User: The target is the DUF5666 domain-containing protein from Stygiolobus caldivivus.

Target sequence: MFTDKNPLNISENPLPSSNAEPQVKISGRLDKKTGILELDIVSVSTCIIQNVVVTDGNATAYVSNLNSKVINTGTNKITGKVYLVFNNPQCTVQIYTDKGVFMGTVQVILSKK

Starting antibody Fv, numbered sequentially along each chain (H: heavy, L: light; target residues have no prefix): VH: QVQLVQSGAEVKKPGESVKVSCKASGYTSYNGLIHWVRQAPGQGLEWMGWIFILYGDTQYNEKFKGRVTITADKSTSTAYMELSSLRSEDTAVYYCARQDKSGYYWGQGTTVTVSS VL: DIQMTQSPSSLSASVGDRVTITCKASQNIFNFLAWYQQKPGKAPKLLISSASKLQSGVPSRFSGSGSGTDFTLTISSLQPEDFATYFCQQKLILPYTFGQGTKVEIK

Predicted structure:
């Protein structure tokens, strides 16, 4: 059931073409026990994060408590907290920036704590 | 089906505090947000903050500068919003709203009147 | 804070009229825009999420459009039960600000 205000038509397709725009490649993991999101981001330019959301196609959650709102050129590790538990083994993350919207896949894990 | 029932109307003096309750009935999981939104007489809506029930984590509108505290009691399925150091401009109807995977549900509202 | 400006602040229309309400954001909010209906003495009701996604149980005469900074709520054929105040809300950046509201009255 899609109950969130986030657009449900956002594609899980790969990042935009490498020929036209700065590319932001995103992967990571979401621990469903703690809500901790860890993102591995490689970017060709500096971007300012405006919002980060995670969706499993049925529901969408916001990401809060980001350790940085800046994606630098090169490799970035960005963490945040997600306030919705997803049961699917994978979710899509969407990062809304001053340079556009970038998408990636995160793996949903269950850690012992 | 989720219903949210809020505590009754309150009349307060400036400088006092008010604590509004919001009890969920029906089946509710901890996997949901409770938002608090207020509406002054003849005015628009103003988002105050939320709590994520499962973790107990909150986010607040900075406008209230630490005057608002949102809590939840999982055992009673009840969320609370406390607003301290009340001013006359805090006179409003205070709503709770639950957001989860199944939908978006509003309480009936609680009128808080602040007058000397 | 992102400012949300609605227009008009009020309007009068006849049953059957097409009604259009606009909402303008002070910066790009993509499609992070919701529309609510509120009748006197009642809590708001979510009509539309994500700028254009009609909520379950909401009549199809309601539609939303727009992206970026300019958004529109349309009622294609106004009905007597549509007397209400309508609010937009952005949900991109905290705090989630509302527009000032548009009161719809029937002539």
């Amino acid at each position: 059931m899609f109950t969130d205000k986030n657009p449900l038509n956002i594609s899980e397709n790969p990042l935009p073409s490498s020929n036209a725009e700065p590319q932001v490649k995103i992967s990571g993991r979401l621990d469903k026990k703690t809500g901790i999101l860890e993102l591995d981001i490689v970017s060709v330019s500096t971007c300012i994060i405006q919002n980060v959301v995670v969706t499993d196609g049925n529901a969408t959650a916001y990401v809060s408590n980001l350790n940085s709102k800046v994606i630098n050129t090169g490799t970035n590790k960005i963490t945040g907290k997600v306030y919705l538990v997803f049961n699917n083994p994978q979710c899509t993350v969407q990062i809304y920036t001053d340079k556009g919207v970038f998408m990636g896949t995160v793996q949903v894990i269950l850690s012992k704590k | 089906q989720v219903q949210l029932v809020q505590s009754g109307a309150e009349v307060k003096k400036p400088g006092e505090s008010v604590k509004v309750s919001c009890k969920a009935s029906g089946y509710t999981s901890y996997n949901g947000l409770i938002h608090w939104v207020r509406q002054a007489p003849g005015q628009g809506l103003e988002w105050m903050g939320w709590i994520f029930i499962l973790y107990g984590d909150t986010q607040y509108n900075e406008k209230f500068k630490g005057r608002v505290t949102i809590t939840a009691d999982k055992s009673t399925s009840t969320a609370y919003m406390e607003l301290s150091s009340l001013r006359s401009e805090d006179t409003a109807v205070y709503y709770c709203a639950r957001q989860d995977k199944s939908g978006y549900y509003w309480g009936q509202g609680t009128t808080v009147t602040v007058s000397s | 804070d992102i400012q949300m400006t609605q227009s008009p602040s009020s309007l009068s229309a006849s049953v059957g009229d097409r009604v259009t309400i606009t909402c303008k954001a002070s910066q790009n909010i993509f499609n992070f825009l919701a529309w609510y209906q509120q009748k006197p003495g009642k809590a708001p009701k979510l009509l539309i999420s994500s700028a254009s996604k009609l909520q379950s149980g909401v009549p199809s005469r309601f539609s939303g459009s727009g992206s970026g900074t300019d958004f529109t709520l349309t009622i294609s054929s106004l009905q007597p039960e549509d007397f209400a105040t309508y609010f937009c809300q952005q949900k991109l950046i905290l705090p989630y600000t509302f527009g000032q509201g548009t009161k719809v009255e029937i002539k």

All structures and outcomes here are computed predictions, not measurements.

Determine whether predicted binding rises with tryptophan in place of H:Tyr55.

Expert: Yes, it rises. In CDR-H2, the tyrosine rests against Thr34, Gly35, Lys81 and Tyr83 and hydrogen-bonds to the Gly35 backbone. Tryptophan gives up that bond but keeps the packing, so broader ring coverage may matter more here. The pose shifts, bringing L:Lys91 against Tyr62. This becomes the working design.

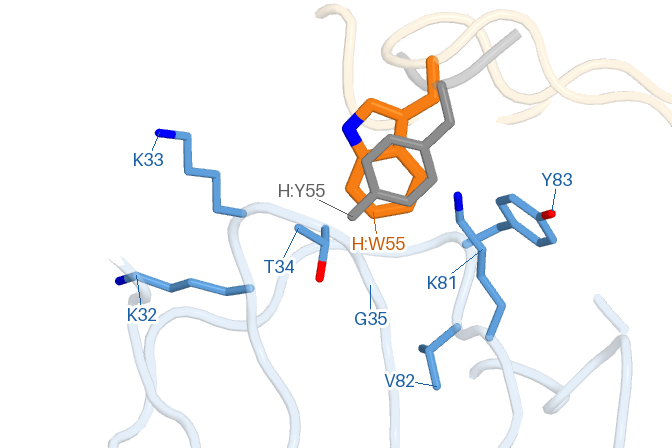
Tryptophan in place of H:Tyr55 near Thr34, Gly35, Lys81 and Tyr83, with old side chains gray, new ones orange and target residues blue. These views use one predicted model apiece and draw its polar contacts as dashes; the description keeps to bonds found in a majority of the models.

User: Would tyrosine in place of L:Phe30, with glycine in place of L:Ser49, be predicted to bind better or worse than the working design?

Expert: Worse, so both are dropped. The CDR-L1 ring keeps Tyr96 and Val101 and gains a hydrogen bond to the Thr97 backbone, but loses Gln50. Framework position 49 makes no lasting contact either way. The pose shifts and L:Lys53 pairs with Asp4, but these polar gains appear insufficient. Neither mutation can be blamed alone.

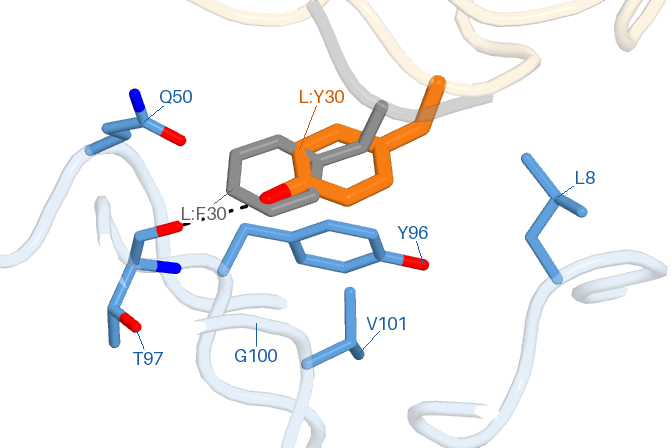
Tyrosine in place of L:Phe30, near Gln50, Tyr96, Thr97 and Val101.

User: Is it correct to say that tryptophan in place of H:Phe52 improves predicted binding?

Expert: Incorrect; it underperforms badly. The CDR-H2 phenylalanine sits against Tyr83 and Leu84, whereas the variant cannot be placed reliably on the target. The site may need a closely matched shape. Phenylalanine stays.

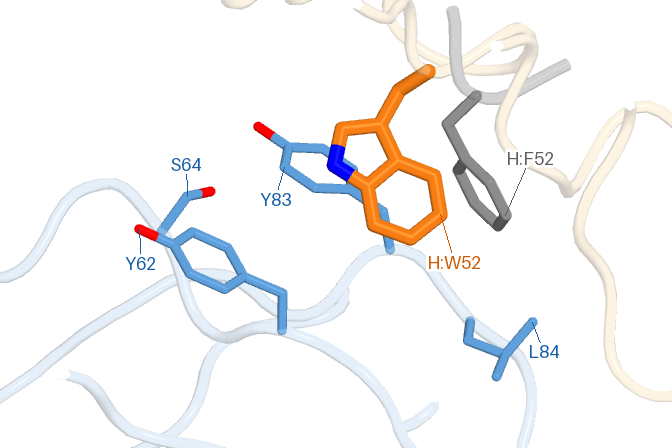
Tryptophan in place of H:Phe52, near Tyr83 and Leu84.

User: Determine whether predicted binding rises with phenylalanine in place of L:Asn31 and isoleucine in place of L:Lys91.

Expert: Yes, it rises, and both are carried forward. The CDR-L1 asparagine only grazes Glu12 and Tyr96, while phenylalanine settles against Leu8 and Tyr96. In CDR-L3, isoleucine trades packing on Asp4 and Tyr62 for Phe2, keeping the backbone hydrogen bond to Tyr62. In the shifted pose, L:Ser49 and L:Ser50 hydrogen-bond to Asp4, and L:Lys53 forms a salt bridge with Glu12. Matching hydrophobic surfaces plausibly helps, though the credit cannot be divided.

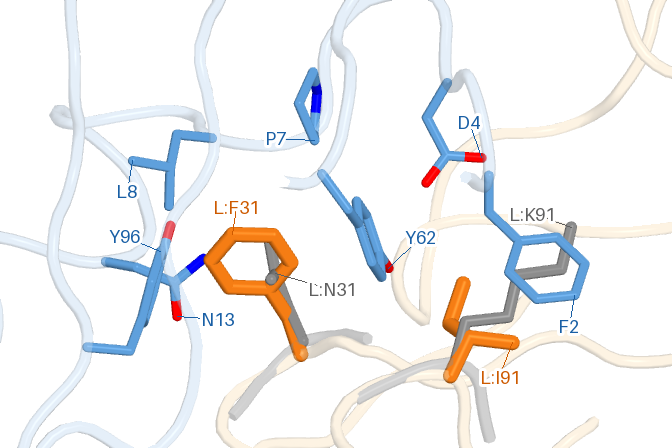
Phenylalanine in place of L:Asn31 and isoleucine in place of L:Lys91, near Phe2, Leu8, Tyr62 and Tyr96.

User: Would threonine in place of H:Asn31, methionine in place of H:His35, aspartate in place of H:Lys101 and glutamine in place of L:Ser49 make predicted binding better or worse?

Expert: Much worse, with no dependable pose, so all are dropped. H:Asn31 and H:Lys101 hydrogen-bond to the Val85 backbone, H:His35 to the Met1 backbone, and L:Ser49 to Asp4. The lysine also lies along Ala59 and Leu84. The mutations put all these contacts at risk, and no single culprit can be identified.

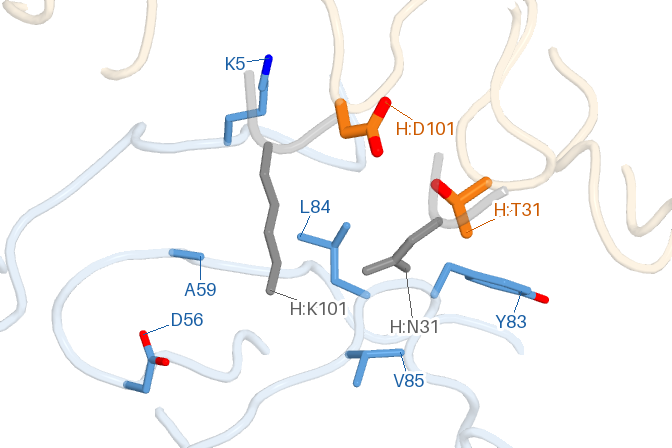
Threonine in place of H:Asn31 and aspartate in place of H:Lys101, near Ala59, Leu84 and Val85.

User: Is it correct to say that valine in place of H:Trp50 outperforms the working design in predicted binding?

Expert: Incorrect; it falls far short. This CDR-H2 tryptophan leans on Tyr83, and without it the complex has no convincing arrangement. Valine is hydrophobic but probably too short to replace the ring. Tryptophan stays.

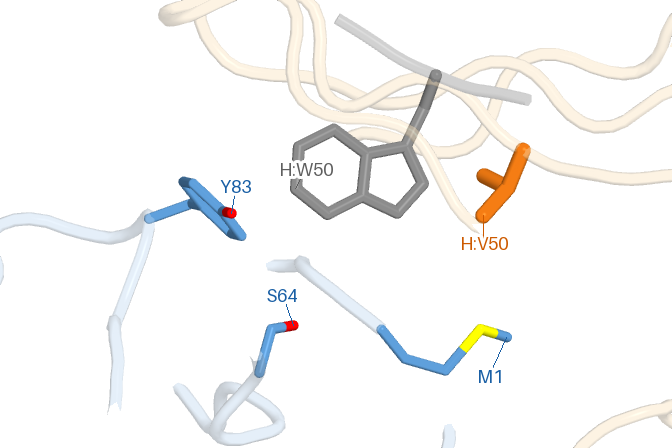
Valine in place of H:Trp50, near Met1, Ser64 and Tyr83.

User: Determine whether predicted binding rises with leucine in place of H:Phe52.

Expert: No, it falls sharply, and the pose is again uncertain. With both a larger ring and a smaller aliphatic group faring badly, Tyr83 and Leu84 seem to favor phenylalanine's particular size and flatness. It stays.

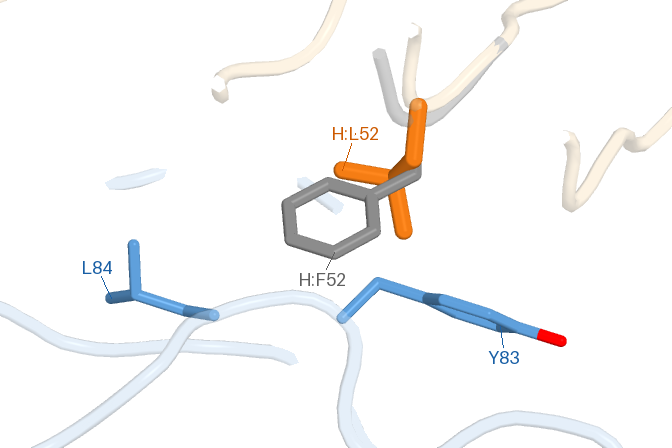
Leucine in place of H:Phe52, overlaid on the working design's pose beside Tyr83 and Leu84.

User: Would serine in place of L:Phe32 be expected to bind better or worse?

Expert: Worse, so it is dropped. The CDR-L1 ring spans Val53, Tyr62 and Tyr96, while serine merely brushes Tyr62, probably leaving that hydrophobic patch uncovered. The pose also moves, separating H:Leu33 from Met1 and H:Gln99 from Phe2 and Thr3.

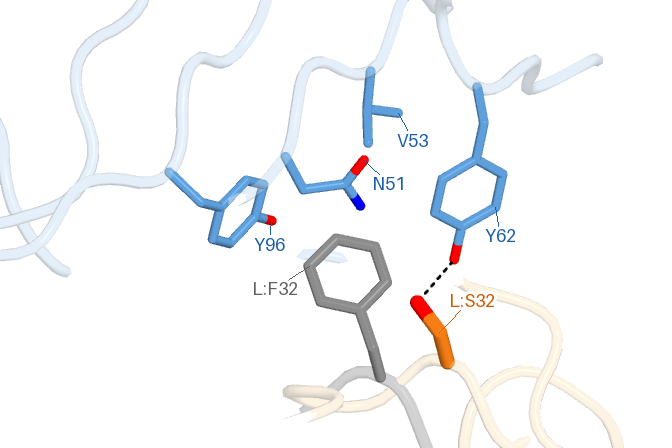
Serine in place of L:Phe32, near Val53, Tyr62 and Tyr96.

User: Is it correct to say that aspartate in place of H:Trp50 improves predicted binding?

Expert: Incorrect; it underperforms and is dropped. The Tyr83 contact disappears, again suggesting that a short side chain cannot do the ring's job. H:Gln59 switches its hydrogen bond from Asn65 to Ser64, and the bonds from H:Lys101 to Val85 and L:Ser50 to Asp4 are lost. The contacts don't explain why aspartate costs less than valine.

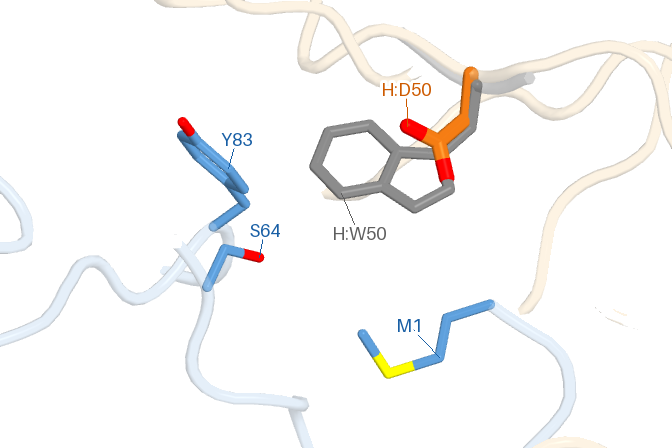
Aspartate in place of H:Trp50, near Met1, Ser64 and Tyr83.

User: Determine whether predicted binding rises with valine in place of H:His35 and tyrosine in place of H:Trp50.

Expert: No, it falls steeply, leaving no trustworthy pose, and neither is kept. Tyrosine preserves a ring at the position facing Tyr83, but valine cannot reproduce the CDR-H1 histidine's hydrogen bond to Met1 and may disturb its packing on Phe2. Either mutation could be responsible.

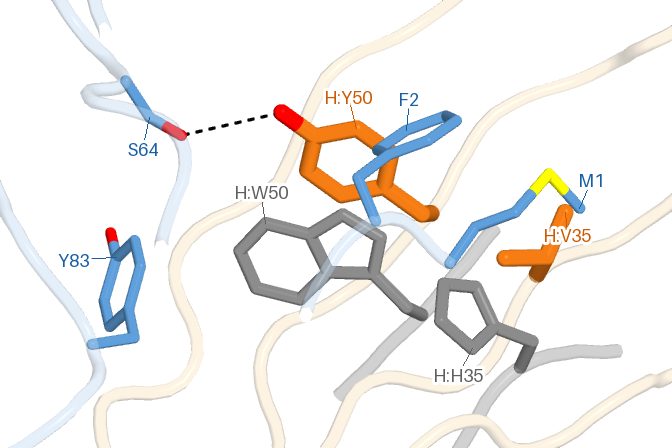
Valine in place of H:His35 and tyrosine in place of H:Trp50, near Met1, Phe2 and Tyr83.

User: Would serine in place of H:Asp57, alanine in place of L:Ser50, threonine in place of L:Ile91 and glutamate in place of L:Leu92 make predicted binding better or worse?

Expert: Far worse, without a reliable pose, so the working design stands. H:Asp57 forms a salt bridge with Lys81 and a hydrogen bond to Tyr83, while L:Ser50 bonds to Asp4. In CDR-L3, L:Ile91 and L:Leu92 press on Phe2 and Asn51 respectively. Removing polar partners while making packing residues polar may be too much at once.

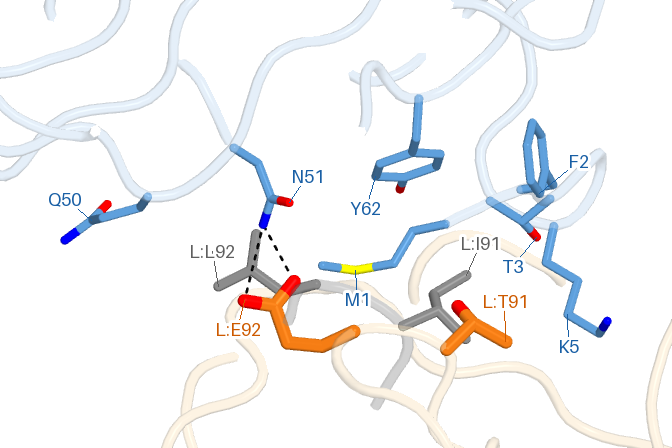
Threonine in place of L:Ile91 and glutamate in place of L:Leu92, near Phe2, Asn51 and Tyr62.

User: Is it correct to say that valine in place of H:Tyr104 improves predicted binding?

Expert: Incorrect; it is on par, and tyrosine stays. This CDR-H3 position exchanges Phe2 for Met1, while H:Leu33 leaves Met1 and the salt bridge from L:Lys53 to Glu12 goes. The ring seems dispensable here.

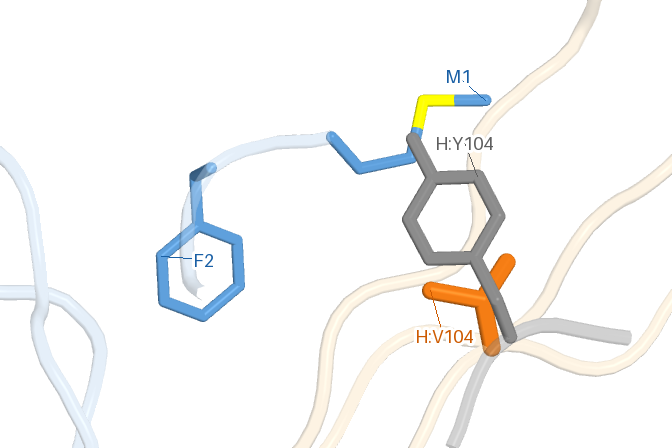
Valine in place of H:Tyr104, near Met1 and Phe2.

User: Determine whether predicted binding rises with phenylalanine in place of L:Leu92.

Expert: Yes, it rises. Phenylalanine keeps leucine's packing and backbone hydrogen bond with Asn51, and also reaches Gln50 and Tyr96. The larger ring probably fills space that leucine leaves open. It joins the working design.

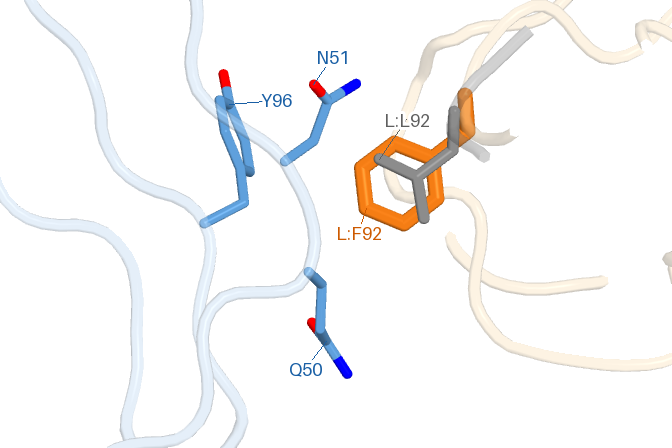
Phenylalanine in place of L:Leu92, near Gln50, Asn51 and Tyr96.

User: Would glutamine in place of L:Lys53 be predicted to bind better or worse?

Expert: Neither; about the same, so lysine stays. This CDR-L2 position loses its salt bridge with Glu12 and only skims Asn6, while L:Phe31 picks up Pro7. The charge pair seems to contribute little, or the new packing offsets its loss.

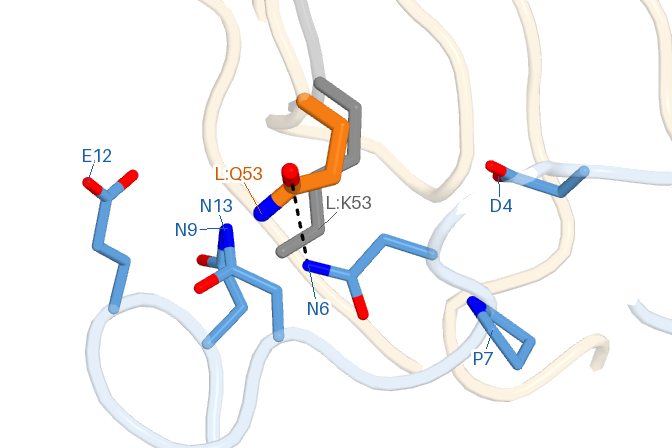
Glutamine in place of L:Lys53, near Asn6, Pro7 and Glu12.

User: Is it correct to say that phenylalanine in place of H:Trp55 improves predicted binding?

Expert: Incorrect; it underperforms, and tryptophan stays. Phenylalanine still meets Thr34, Gly35, Lys81 and Tyr83 and even adds Lys33, so the contacts don't explain the decline. Tryptophan's edge over both smaller rings may come from its broader face.

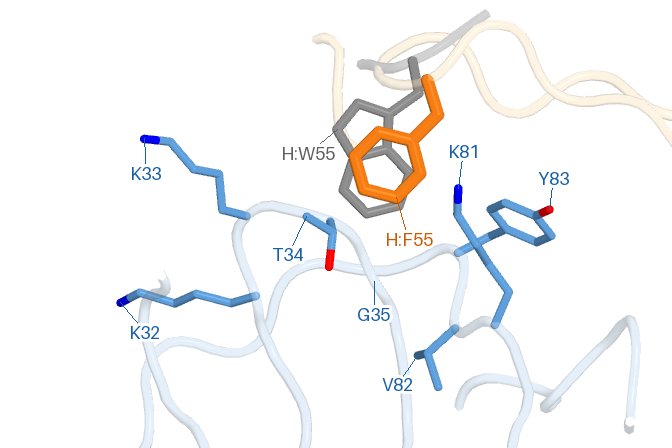
Phenylalanine in place of H:Trp55, near Lys33, Thr34, Gly35, Lys81 and Tyr83.

User: Determine whether predicted binding rises with phenylalanine in place of both H:Trp50 and H:Trp55, tryptophan in place of H:Asp57 and tyrosine in place of H:Lys101.

Expert: Yes, it rises, and all four are kept. H:Phe50 holds Tyr83 and swaps Met1 for Tyr62. H:Phe55 leaves Lys81 and Tyr83 to lie along Lys33, Thr34 and Gly35. H:Trp57 gives up aspartate's salt bridge and hydrogen bond but covers Gly35, Lys81 and Tyr83, perhaps compensating for the smaller ring at 55, which does worse alone.

In CDR-H3, H:Tyr101 keeps Ala59 and Leu84, and trades the Val85 bond for packing and a hydrogen bond with Asp56. H:Leu33 and H:Gln59 also gather around Tyr83. H:Gln59 reaches Tyr62 too, as L:Phe32, L:Ile91 and L:Tyr96 lose their contacts with it. No single mutation can claim the gain.

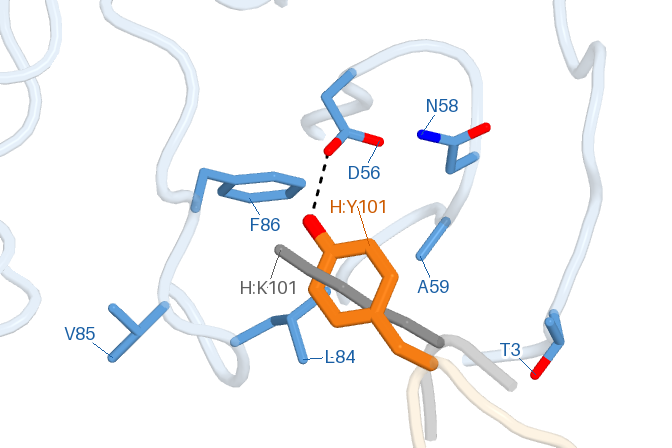
Tyrosine in place of H:Lys101, near Asp56, Ala59, Leu84 and Val85.

User: Which design is best overall, and what does this target want?

Expert: That last variant, which has a confidently modelled interface and is predicted to bind far better than the start.

Final sequence: VH: QVQLVQSGAEVKKPGESVKVSCKASGYTSYNGLIHWVRQAPGQGLEWMGFIFILFGWTQYNEKFKGRVTITADKSTSTAYMELSSLRSEDTAVYYCARQDYSGYYWGQGTTVTVSS VL: DIQMTQSPSSLSASVGDRVTITCKASQNIFFFLAWYQQKPGKAPKLLISSASKLQSGVPSRFSGSGSGTDFTLTISSLQPEDFATYFCQQIFILPYTFGQGTKVEIK

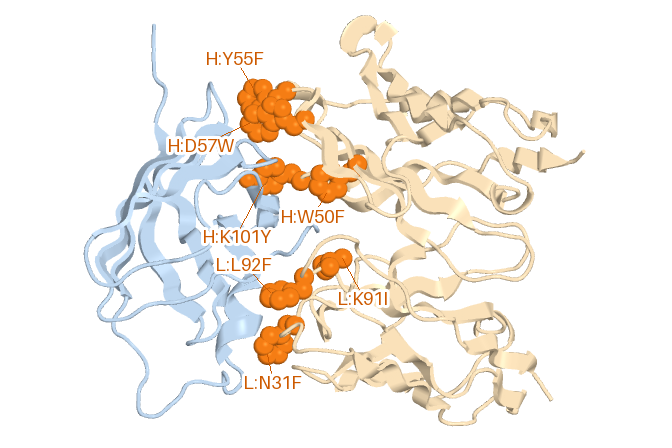
The final complex, with the target pale blue, the binder pale orange and side chains that differ from the start as orange spheres.

The predictions favor aromatic packing in two main regions. Around Tyr83, they favor phenylalanine specifically at H:52, a ring at H:50, and tryptophan over Gly35 and Lys81, supplied from H:55 or, in the final combination, H:57. Nearby, H:Asn31 bonds to the Val85 backbone, and H:Tyr101 offers a ring to Ala59 and Leu84 and a hydroxyl to Asp56.

Around Tyr96, they favor phenylalanines at L:30, L:32 and L:92, which also cover Val101, Val53 and Asn51 respectively. L:Phe31, which arrives together with L:Ile91, ends up against Ile10 and Asn13.

They disfavor short side chains at H:50 and L:32, and either tryptophan or leucine at H:52. Replacing H:His35 looks risky, though it is never changed alone. H:104 and L:53 appear more tolerant, and the predictions repeatedly accept the loss of a hydrogen bond or salt bridge when a well-placed ring covers the same surface.